Student: Which surface of the target does this minibinder cover?

Tutor: The target is a bacterial HTH-like domain-containing protein. The binder lays its first helix and fourth strand across a patch of helices and adjoining loops. All structures and binding changes here are computed, and none is confirmed by measurement.

Student: The target sequence is: MTEKQLGEILSQMYMRAPEGYKVTFIHLFGIKYAEEIIKNKLSIKKILEYSNVKPSFVTEISKGIKLSRYVTNTIN

The starting binder, our first reference, is: QNIEEANSEIFDAVLEILESRYDEIKKDDRSALFKYVPLAGGFVADIDISNDGTLTITHRKEGSDDAFTITLELK

Structure prediction before any mutation:
């Protein structure tokens, strides 16, 4: 997958998140797509640039990626 | 706003627990419950790890029935 495709997915997840749980869905994105991001050496910064999510949320995506070592996310 | 800060803190707490105890939990096939993890704004998290490897995170305001639940699987 490309950084643009992932940015579009991140936007969809962010928009669908219940109010108050926007950051939570950013974390879930990081868990779900961690392997894709790491394997293809994708830039989190570029993924955010293709999204409607603030660039300052790089840290929150990174938390999800770190957690992916221990857990699998099955949420679509 | 305080709820979004709490949600960020939930993942910090989960990451800390797993970084310190993941190998122990997986090896021993033990369940664990971390109730009333205090968060910003009077929110609490219940972090439950069942013996089948299901991680359940329940985010709620203290004393409220209103809650949001996330389910993940341990690798």
């Amino acid at each position: 997958m490309t950084e643009k495709q992932l940015g579009e997915i991140l936007s969809q997840m962010y928009m669908r998140a219940p109010e108050g749980y926007k950051v939570t869905f950013i974390h879930l994105f990081g868990i779900k797509y961690a392997e894709e991001i790491i394997k293809n050496k994708l830039s989190i910064k570029k993924i955010l640039e293709y999204s409607n999510v603030k660039p300052s949320f790089v840290t929150e995506i990174s938390k999800g990626i770190k957690l992916s070592r221990y857990v699998t996310n099955t949420i679509n | 706003q305080n709820i979004e800060e709490a949600n960020s803190e939930i993942f910090d707490a989960v990451l800390e627990i797993l970084e310190s105890r993941y190998d122990e939990i997986k090896k021993d096939d033990r369940s664990a419950l971390f109730k009333y993890v205090p968060l910003a704004g009077g929110f609490v998290a219940d972090i439950d790890i069942s013996n089948d490897g299901t991680l359940t995170i329940t985010h709620r305001k203290e004393g409220s029935d209103d809650a949001f639940t996330i389910t993940l699987e341990l690798k």

Is this binder improved by Ile3Val with Glu19Ile?

Tutor: It appears not; predicted binding is about the same. The shorter Val3 keeps target Gly20 but loses Tyr21, while Ile19 rests against target Tyr70 as the glutamate does. The reference stays.

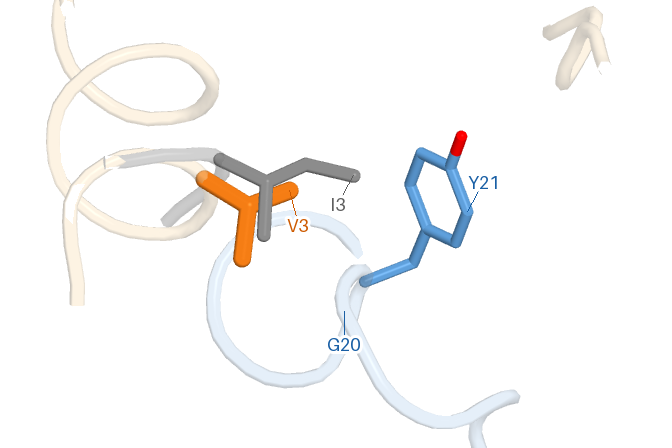
Ile3Val beside target Gly20 and Tyr21, with the old side chain gray, the new one orange and target residues blue. Throughout, dashed lines are the polar contacts of just the one model drawn; the text follows the consensus of the predictions, so the two can differ.

Student: Sort Asn7Ser with Leu18Ala: stronger binder, weaker binder, or no change?

Tutor: Weaker binder, by prediction. Asn7 hydrogen-bonds to the target's Gly20 backbone and Thr24 and touches Tyr21; serine trades all that for contact with target Val23. Ala18 still meets target Tyr70, with less hydrophobic surface to offer. Either shortening could be responsible.

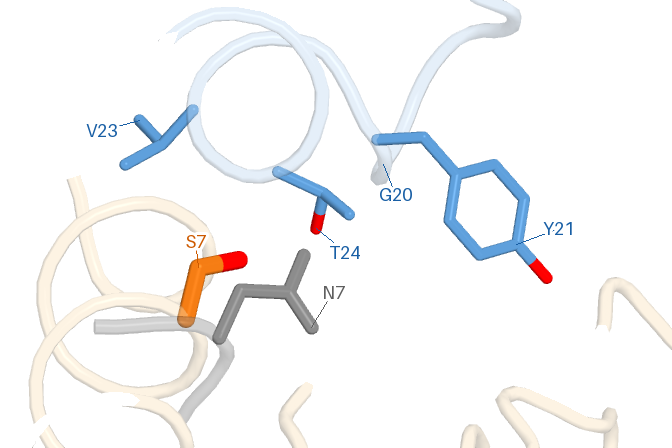
Asn7Ser with target Gly20, Tyr21, Val23 and Thr24.

Student: Pick the word for Asn7Arg with Leu74Pro: stronger or weaker?

Tutor: Far weaker in the prediction, with no reliable placement of the binder. Arginine may be too long for Asn7's niche, and proline may distort the fourth strand, but this trial cannot separate them.

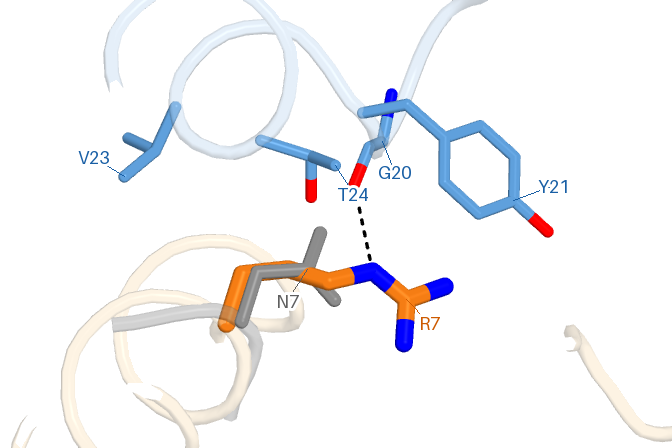
Asn7Arg with target Gly20, Tyr21, Val23 and Thr24.

Student: What's the verdict on Thr69Ile?

Tutor: Neutral. Predicted binding is essentially unchanged. Neither side chain at this fourth-strand position makes lasting contact with the target, and the reference keeps threonine.

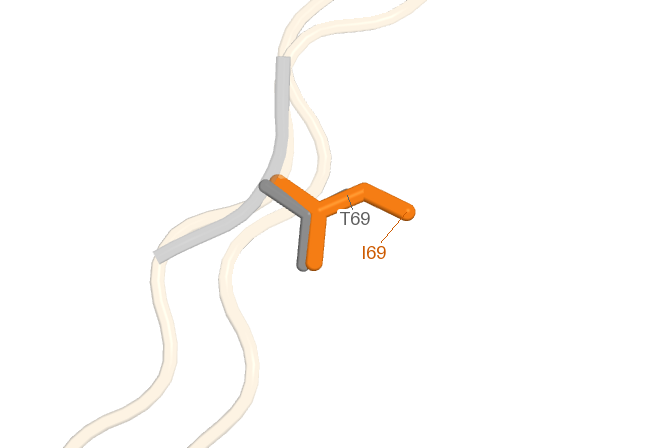
Thr69Ile, with no target residue close enough to draw.

Student: Would the binder bind better or worse after Glu4Met with Ser8Gln?

Tutor: Neither; it is expected to be similar. Glu4's hydrogen bonds to the target backbone at Tyr21, Lys22 and Val23 give way to methionine packing against Val23 and Phe57. Gln8 touches target Glu60, without serine's hydrogen bonds to Glu60 and Lys63. New hydrophobic contact may offset the polar losses.

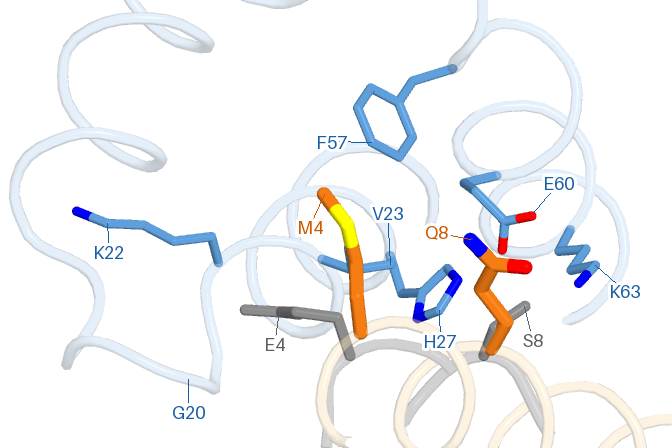
Glu4Met and Ser8Gln with target residues including Val23, Phe57, Glu60 and Lys63.

Student: Is the binder improved by Leu74Ala?

Tutor: It appears not; predicted binding worsens sharply. Both leucine and alanine only graze target Tyr70 and Val71, so the contacts don't explain it. Perhaps leucine's bulk holds the end of the binder's fourth strand in place.

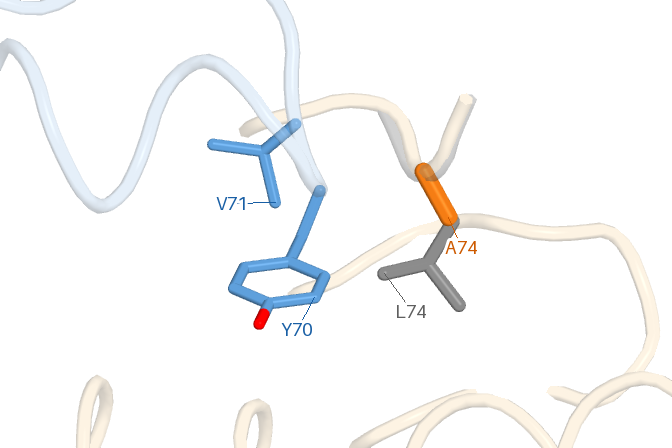
Leu74Ala with target Tyr70 and Val71.

Student: Which bin takes Glu4Ile with Tyr22Val: stronger, weaker, or no change?

Tutor: Weaker, as modelled. Isoleucine's side chain cannot make Glu4's hydrogen bonds and, unlike methionine, hardly reaches target Val23. Val22 still meets target Tyr70, though without an aromatic ring. Uncompensated loss at position 4 is plausible, but both mutations may contribute.

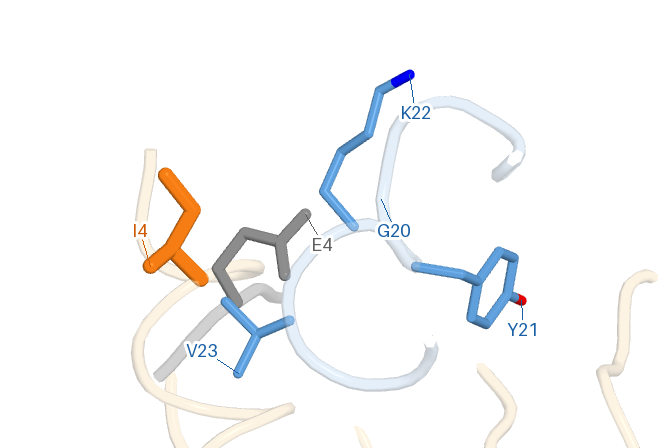
Glu4Ile with target Gly20, Tyr21, Lys22 and Val23.

Student: Stronger or weaker for the Leu15Ile and Phe68Asn variant?

Tutor: Weaker, the prediction says. Phe68 lies against target Pro18, Tyr21 and Phe25, a patch suited to a ring. The small, polar asparagine keeps Tyr21 and bonds to the target's Gly20 backbone, leaving the others. Ile15 retains target Lys66 and Leu67 and adds Tyr70. The whole binder shifts, so blame is hard to assign.

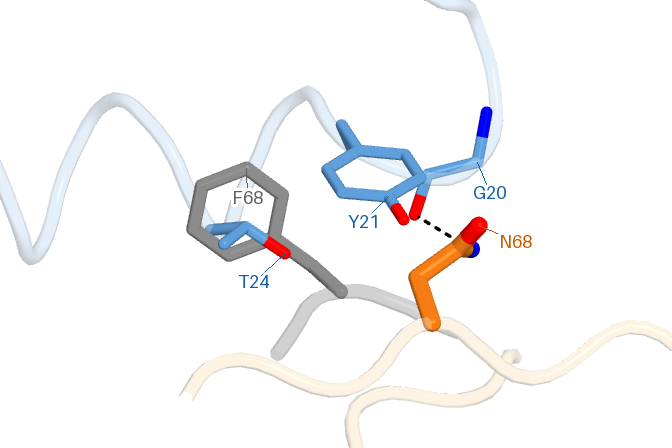
Phe68Asn with target Gly20, Tyr21 and Thr24, the old binder laid onto the new pose.

Student: What's the verdict on Glu19Gln with Ile70Thr?

Tutor: Favourable: predicted binding improves, and this becomes the reference. Gln19 drops a negative charge while staying against target Tyr70. On the binder's fourth strand, Ile70 presses on target Thr24, whereas threonine only brushes Thr24 and Leu28. These contacts don't explain the gain, and neither mutation can claim it alone.

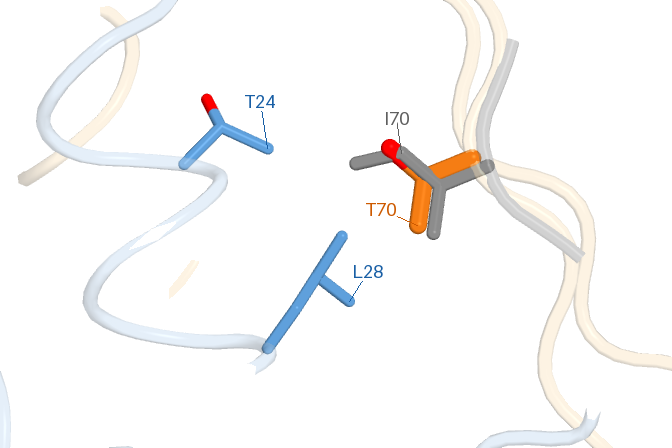
Ile70Thr with target Thr24 and Leu28.

Student: Would this new reference bind better or worse after Ser8Gly?

Tutor: Worse, according to the prediction. Ser8 hydrogen-bonds to target Glu60 and Lys63; glycine loses those bonds and merely skims target Val23 and His27. The missing hydroxyl probably matters, and glycine may also loosen the helix.

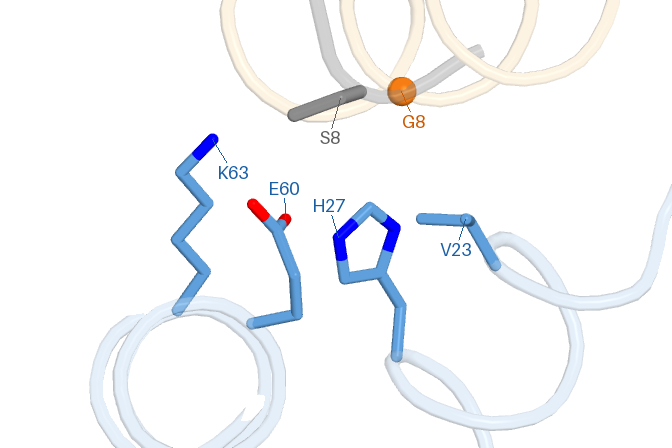
Ser8Gly with target Val23, His27, Glu60 and Lys63.

Student: Is the binder improved by Phe11Asn with Gln19Leu?

Tutor: It appears not; computed binding is far worse. Phe11 spans target Thr24, His27 and Leu67, while asparagine reaches only His27. Leu19 preserves the contact with target Tyr70, so the lost ring is the likelier cause, though this trial doesn't isolate it.

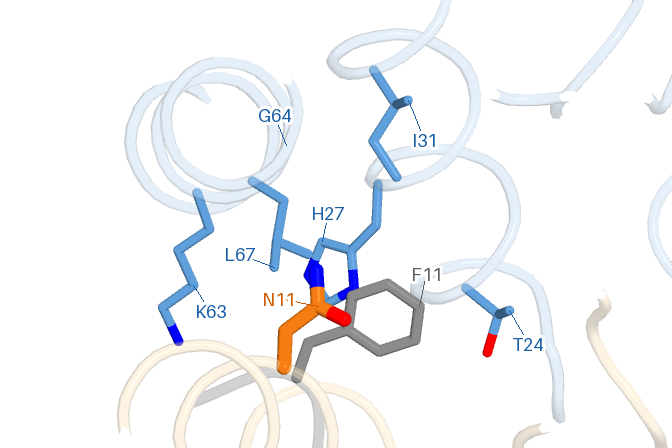
Phe11Asn with target residues including Thr24, His27 and Leu67.

Student: Sort Leu15Gly with Lys75Trp: stronger, weaker, or no change?

Tutor: Much weaker by prediction, with no dependable bound arrangement. In the reference, Leu15 covers target Lys66 and Leu67, and Lys75 hydrogen-bonds to the target backbone at Ser68 and Tyr70. Glycine removes a hydrophobic side chain, and tryptophan may crowd the binder's tail.

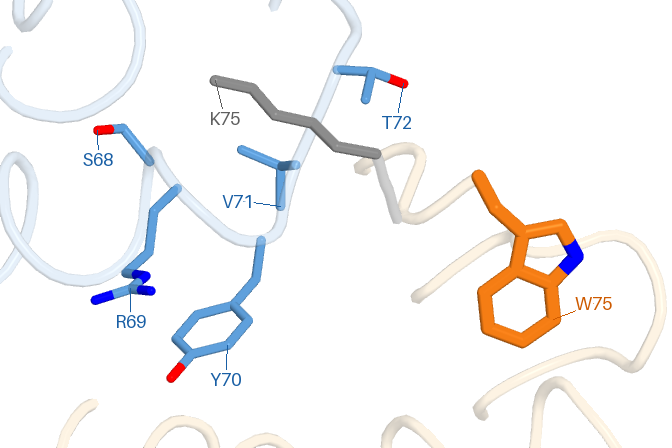
Lys75Trp with target Ser68, Arg69, Tyr70, Val71 and Thr72.

Student: Which word fits Ser8Val with Leu18Phe: stronger or weaker?

Tutor: Weaker, by a large predicted margin. Val8 loses serine's hydrogen bonds and finds no stable partner. Position 18 moves from target Tyr70 to Lys63 and Leu67 as the binder shifts, and binder Asn7 lets go of target Gly20 and Tyr21. The larger side chains may not fit the helix's original seating.

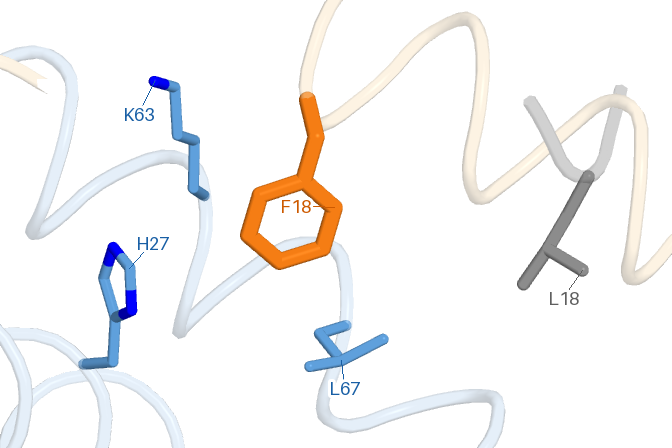
Leu18Phe with target His27, Lys63 and Leu67, the old binder laid onto the new pose.

Student: What's the verdict on Glu4Tyr with Leu74Gln?

Tutor: Unfavourable, with far weaker predicted binding and no trustworthy docking. Tyrosine is unlikely to reproduce glutamate's grip on the target backbone. Glutamine replaces the leucine whose change to alanine is already costly, so both are suspects.

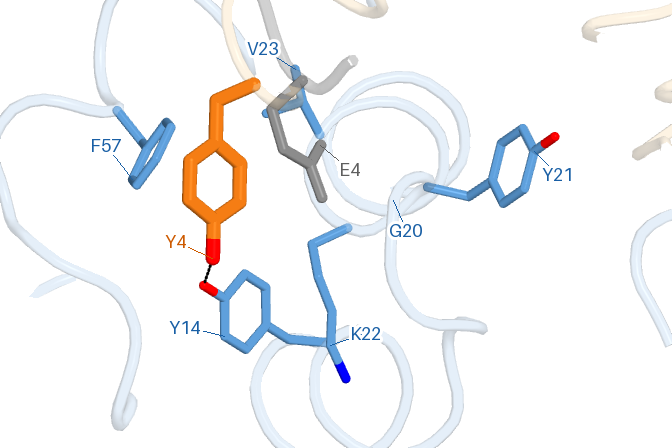
Glu4Tyr with target residues including Gly20, Lys22, Val23 and Phe57.

Student: Would binding be better or worse after Phe11Tyr with Leu18Tyr?

Tutor: Far worse, as computed, and the complex is too uncertain to read contacts from. Tyr11 may force a hydroxyl into the site formed by target Thr24, His27 and Leu67, while Tyr18 may be too bulky beside target Tyr70.

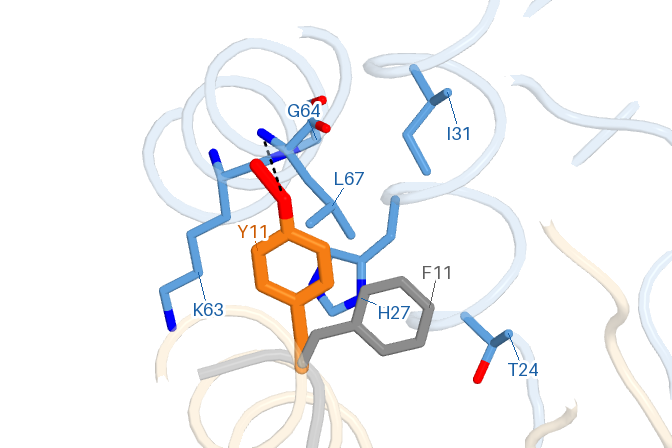
Phe11Tyr with target residues including Thr24, His27 and Leu67.

Student: Is the binder improved by Phe34Arg with Phe68Tyr?

Tutor: It appears so; predicted binding strengthens, and both join the reference. Tyr68 keeps the ring's contacts with target Pro18, Tyr21 and Phe25 and adds Thr24, so this patch seems to accept a polar-tipped aromatic. Position 34, on the first strand, has no persistent target contact before or after, but could contribute indirectly.

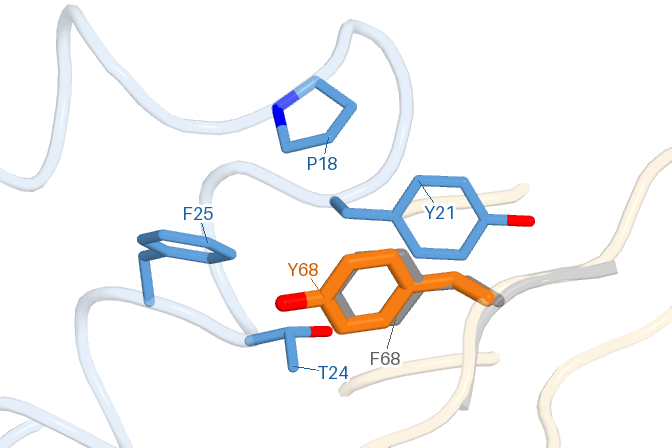
Phe68Tyr with target Pro18, Tyr21, Thr24 and Phe25.

Student: Where does Glu4Tyr with Phe11His belong: stronger, weaker, or no change?

Tutor: Far weaker, in the prediction. Tyr4 touches target Lys22 and Val23 but loses glutamate's hydrogen bonds to the backbone from Gly20 to Val23. His11 bonds to target His27 and the Lys63 backbone and keeps Leu67, yet leaves Thr24. The new polar bonds apparently don't repay the combined losses.

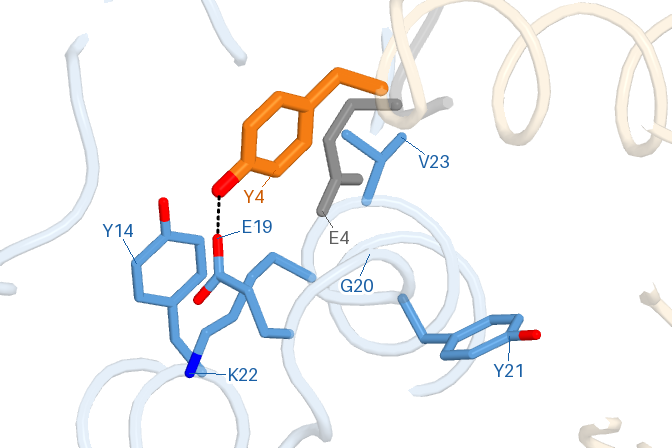
Glu4Tyr with target residues including Gly20, Tyr21, Lys22 and Val23.

Student: Pick the word for Thr69Ile on the current reference: stronger or weaker?

Tutor: Stronger, as predicted here, so it is carried forward. Position 69 still has no lasting target contact. Elsewhere, binder Ser8 gains target Val23 and binder Tyr68 loses target Phe25, which hardly explains the result. Since the same mutation is neutral in the starting binder, its benefit may depend on the changed neighbours in its strand.

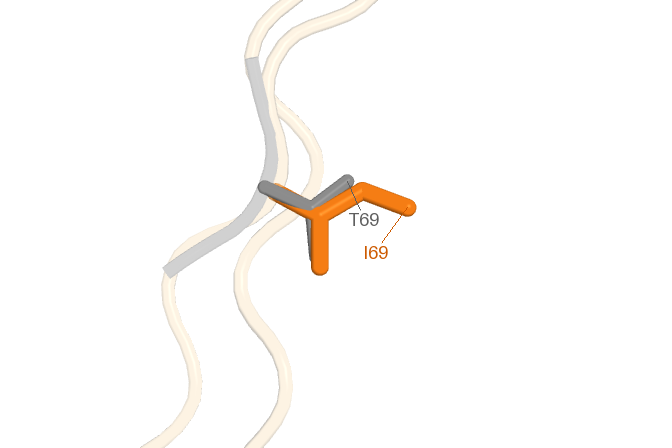
Thr69Ile, with no target residue near enough to show.

Student: Would the binder bind better or worse after Phe11Ala?

Tutor: Worse, by prediction, so the reference stands. Alanine keeps target His27 but loses Thr24 and Leu67. This lone mutation supports the idea that the phenyl ring usefully bridges those target helices.

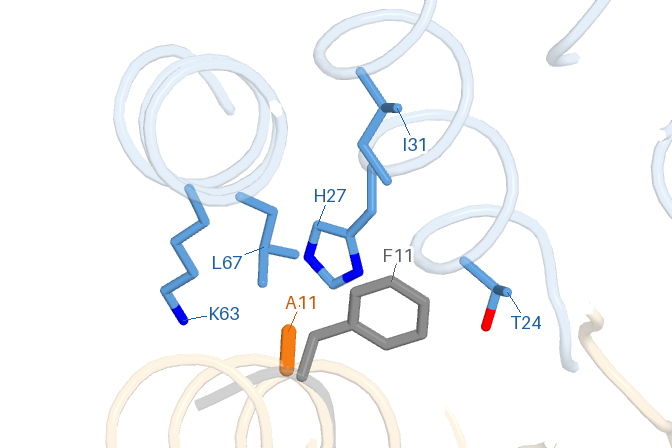
Phe11Ala with target residues including Thr24, His27 and Leu67.

Student: Which design comes out best overall?

Tutor: The one carrying Glu19Gln, Phe34Arg, Phe68Tyr, Thr69Ile and Ile70Thr. It is predicted to bind far better than the start, with a confidently modelled interface.

Its sequence is: QNIEEANSEIFDAVLEILQSRYDEIKKDDRSALRKYVPLAGGFVADIDISNDGTLTITHRKEGSDDAYITTLELK

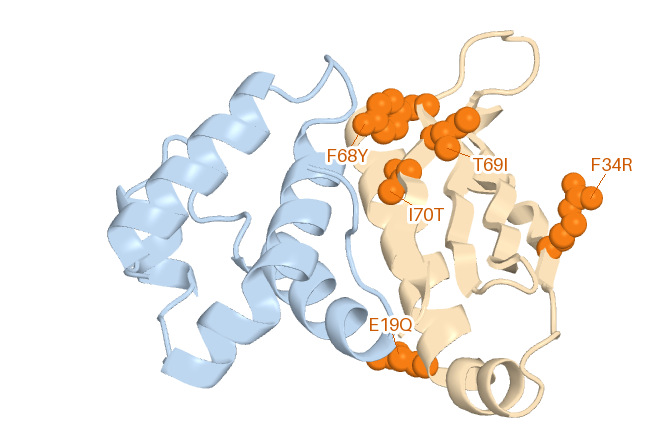
The final complex, with the target pale blue, the binder pale orange and side chains that differ from the start as orange spheres.

Student: So what does this target want from a binder?

Tutor: The predictions favor a helix with polar anchors followed by hydrophobic packing. Binder Glu4 and Asn7 hydrogen-bond to the target backbone around Gly20, Ser8 bonds to target Glu60 and Lys63, and Asp12 forms a salt bridge with that lysine. Methionine at 4 with glutamine at 8 is a tolerated alternative. Further along, binder Phe11 spans target Thr24, His27 and Leu67, binder Leu15 covers Lys66 and Leu67, and binder Leu18, Gln19 and Tyr22 meet target Tyr70.

On the fourth strand, they favor an aromatic at 68 against target Tyr21, Leu72 against target Ile31 and Val71, and leucine at 74 despite its slight contact. Binder Glu73 and Lys75 pair backbone to backbone with target Thr72 and Tyr70. Ile69 helps in the later background, while Gln19 with Thr70, and Arg34 with Tyr68, are supported only as pairs.

The clearest things to avoid are glycine at 8 and alanine at 11 or 74. With less certainty, because the mutations come in pairs, the predictions also disfavor polar replacements at 11, aromatics at 4 or 18, replacing Asn7, and stripping the bulk from 15 or 68.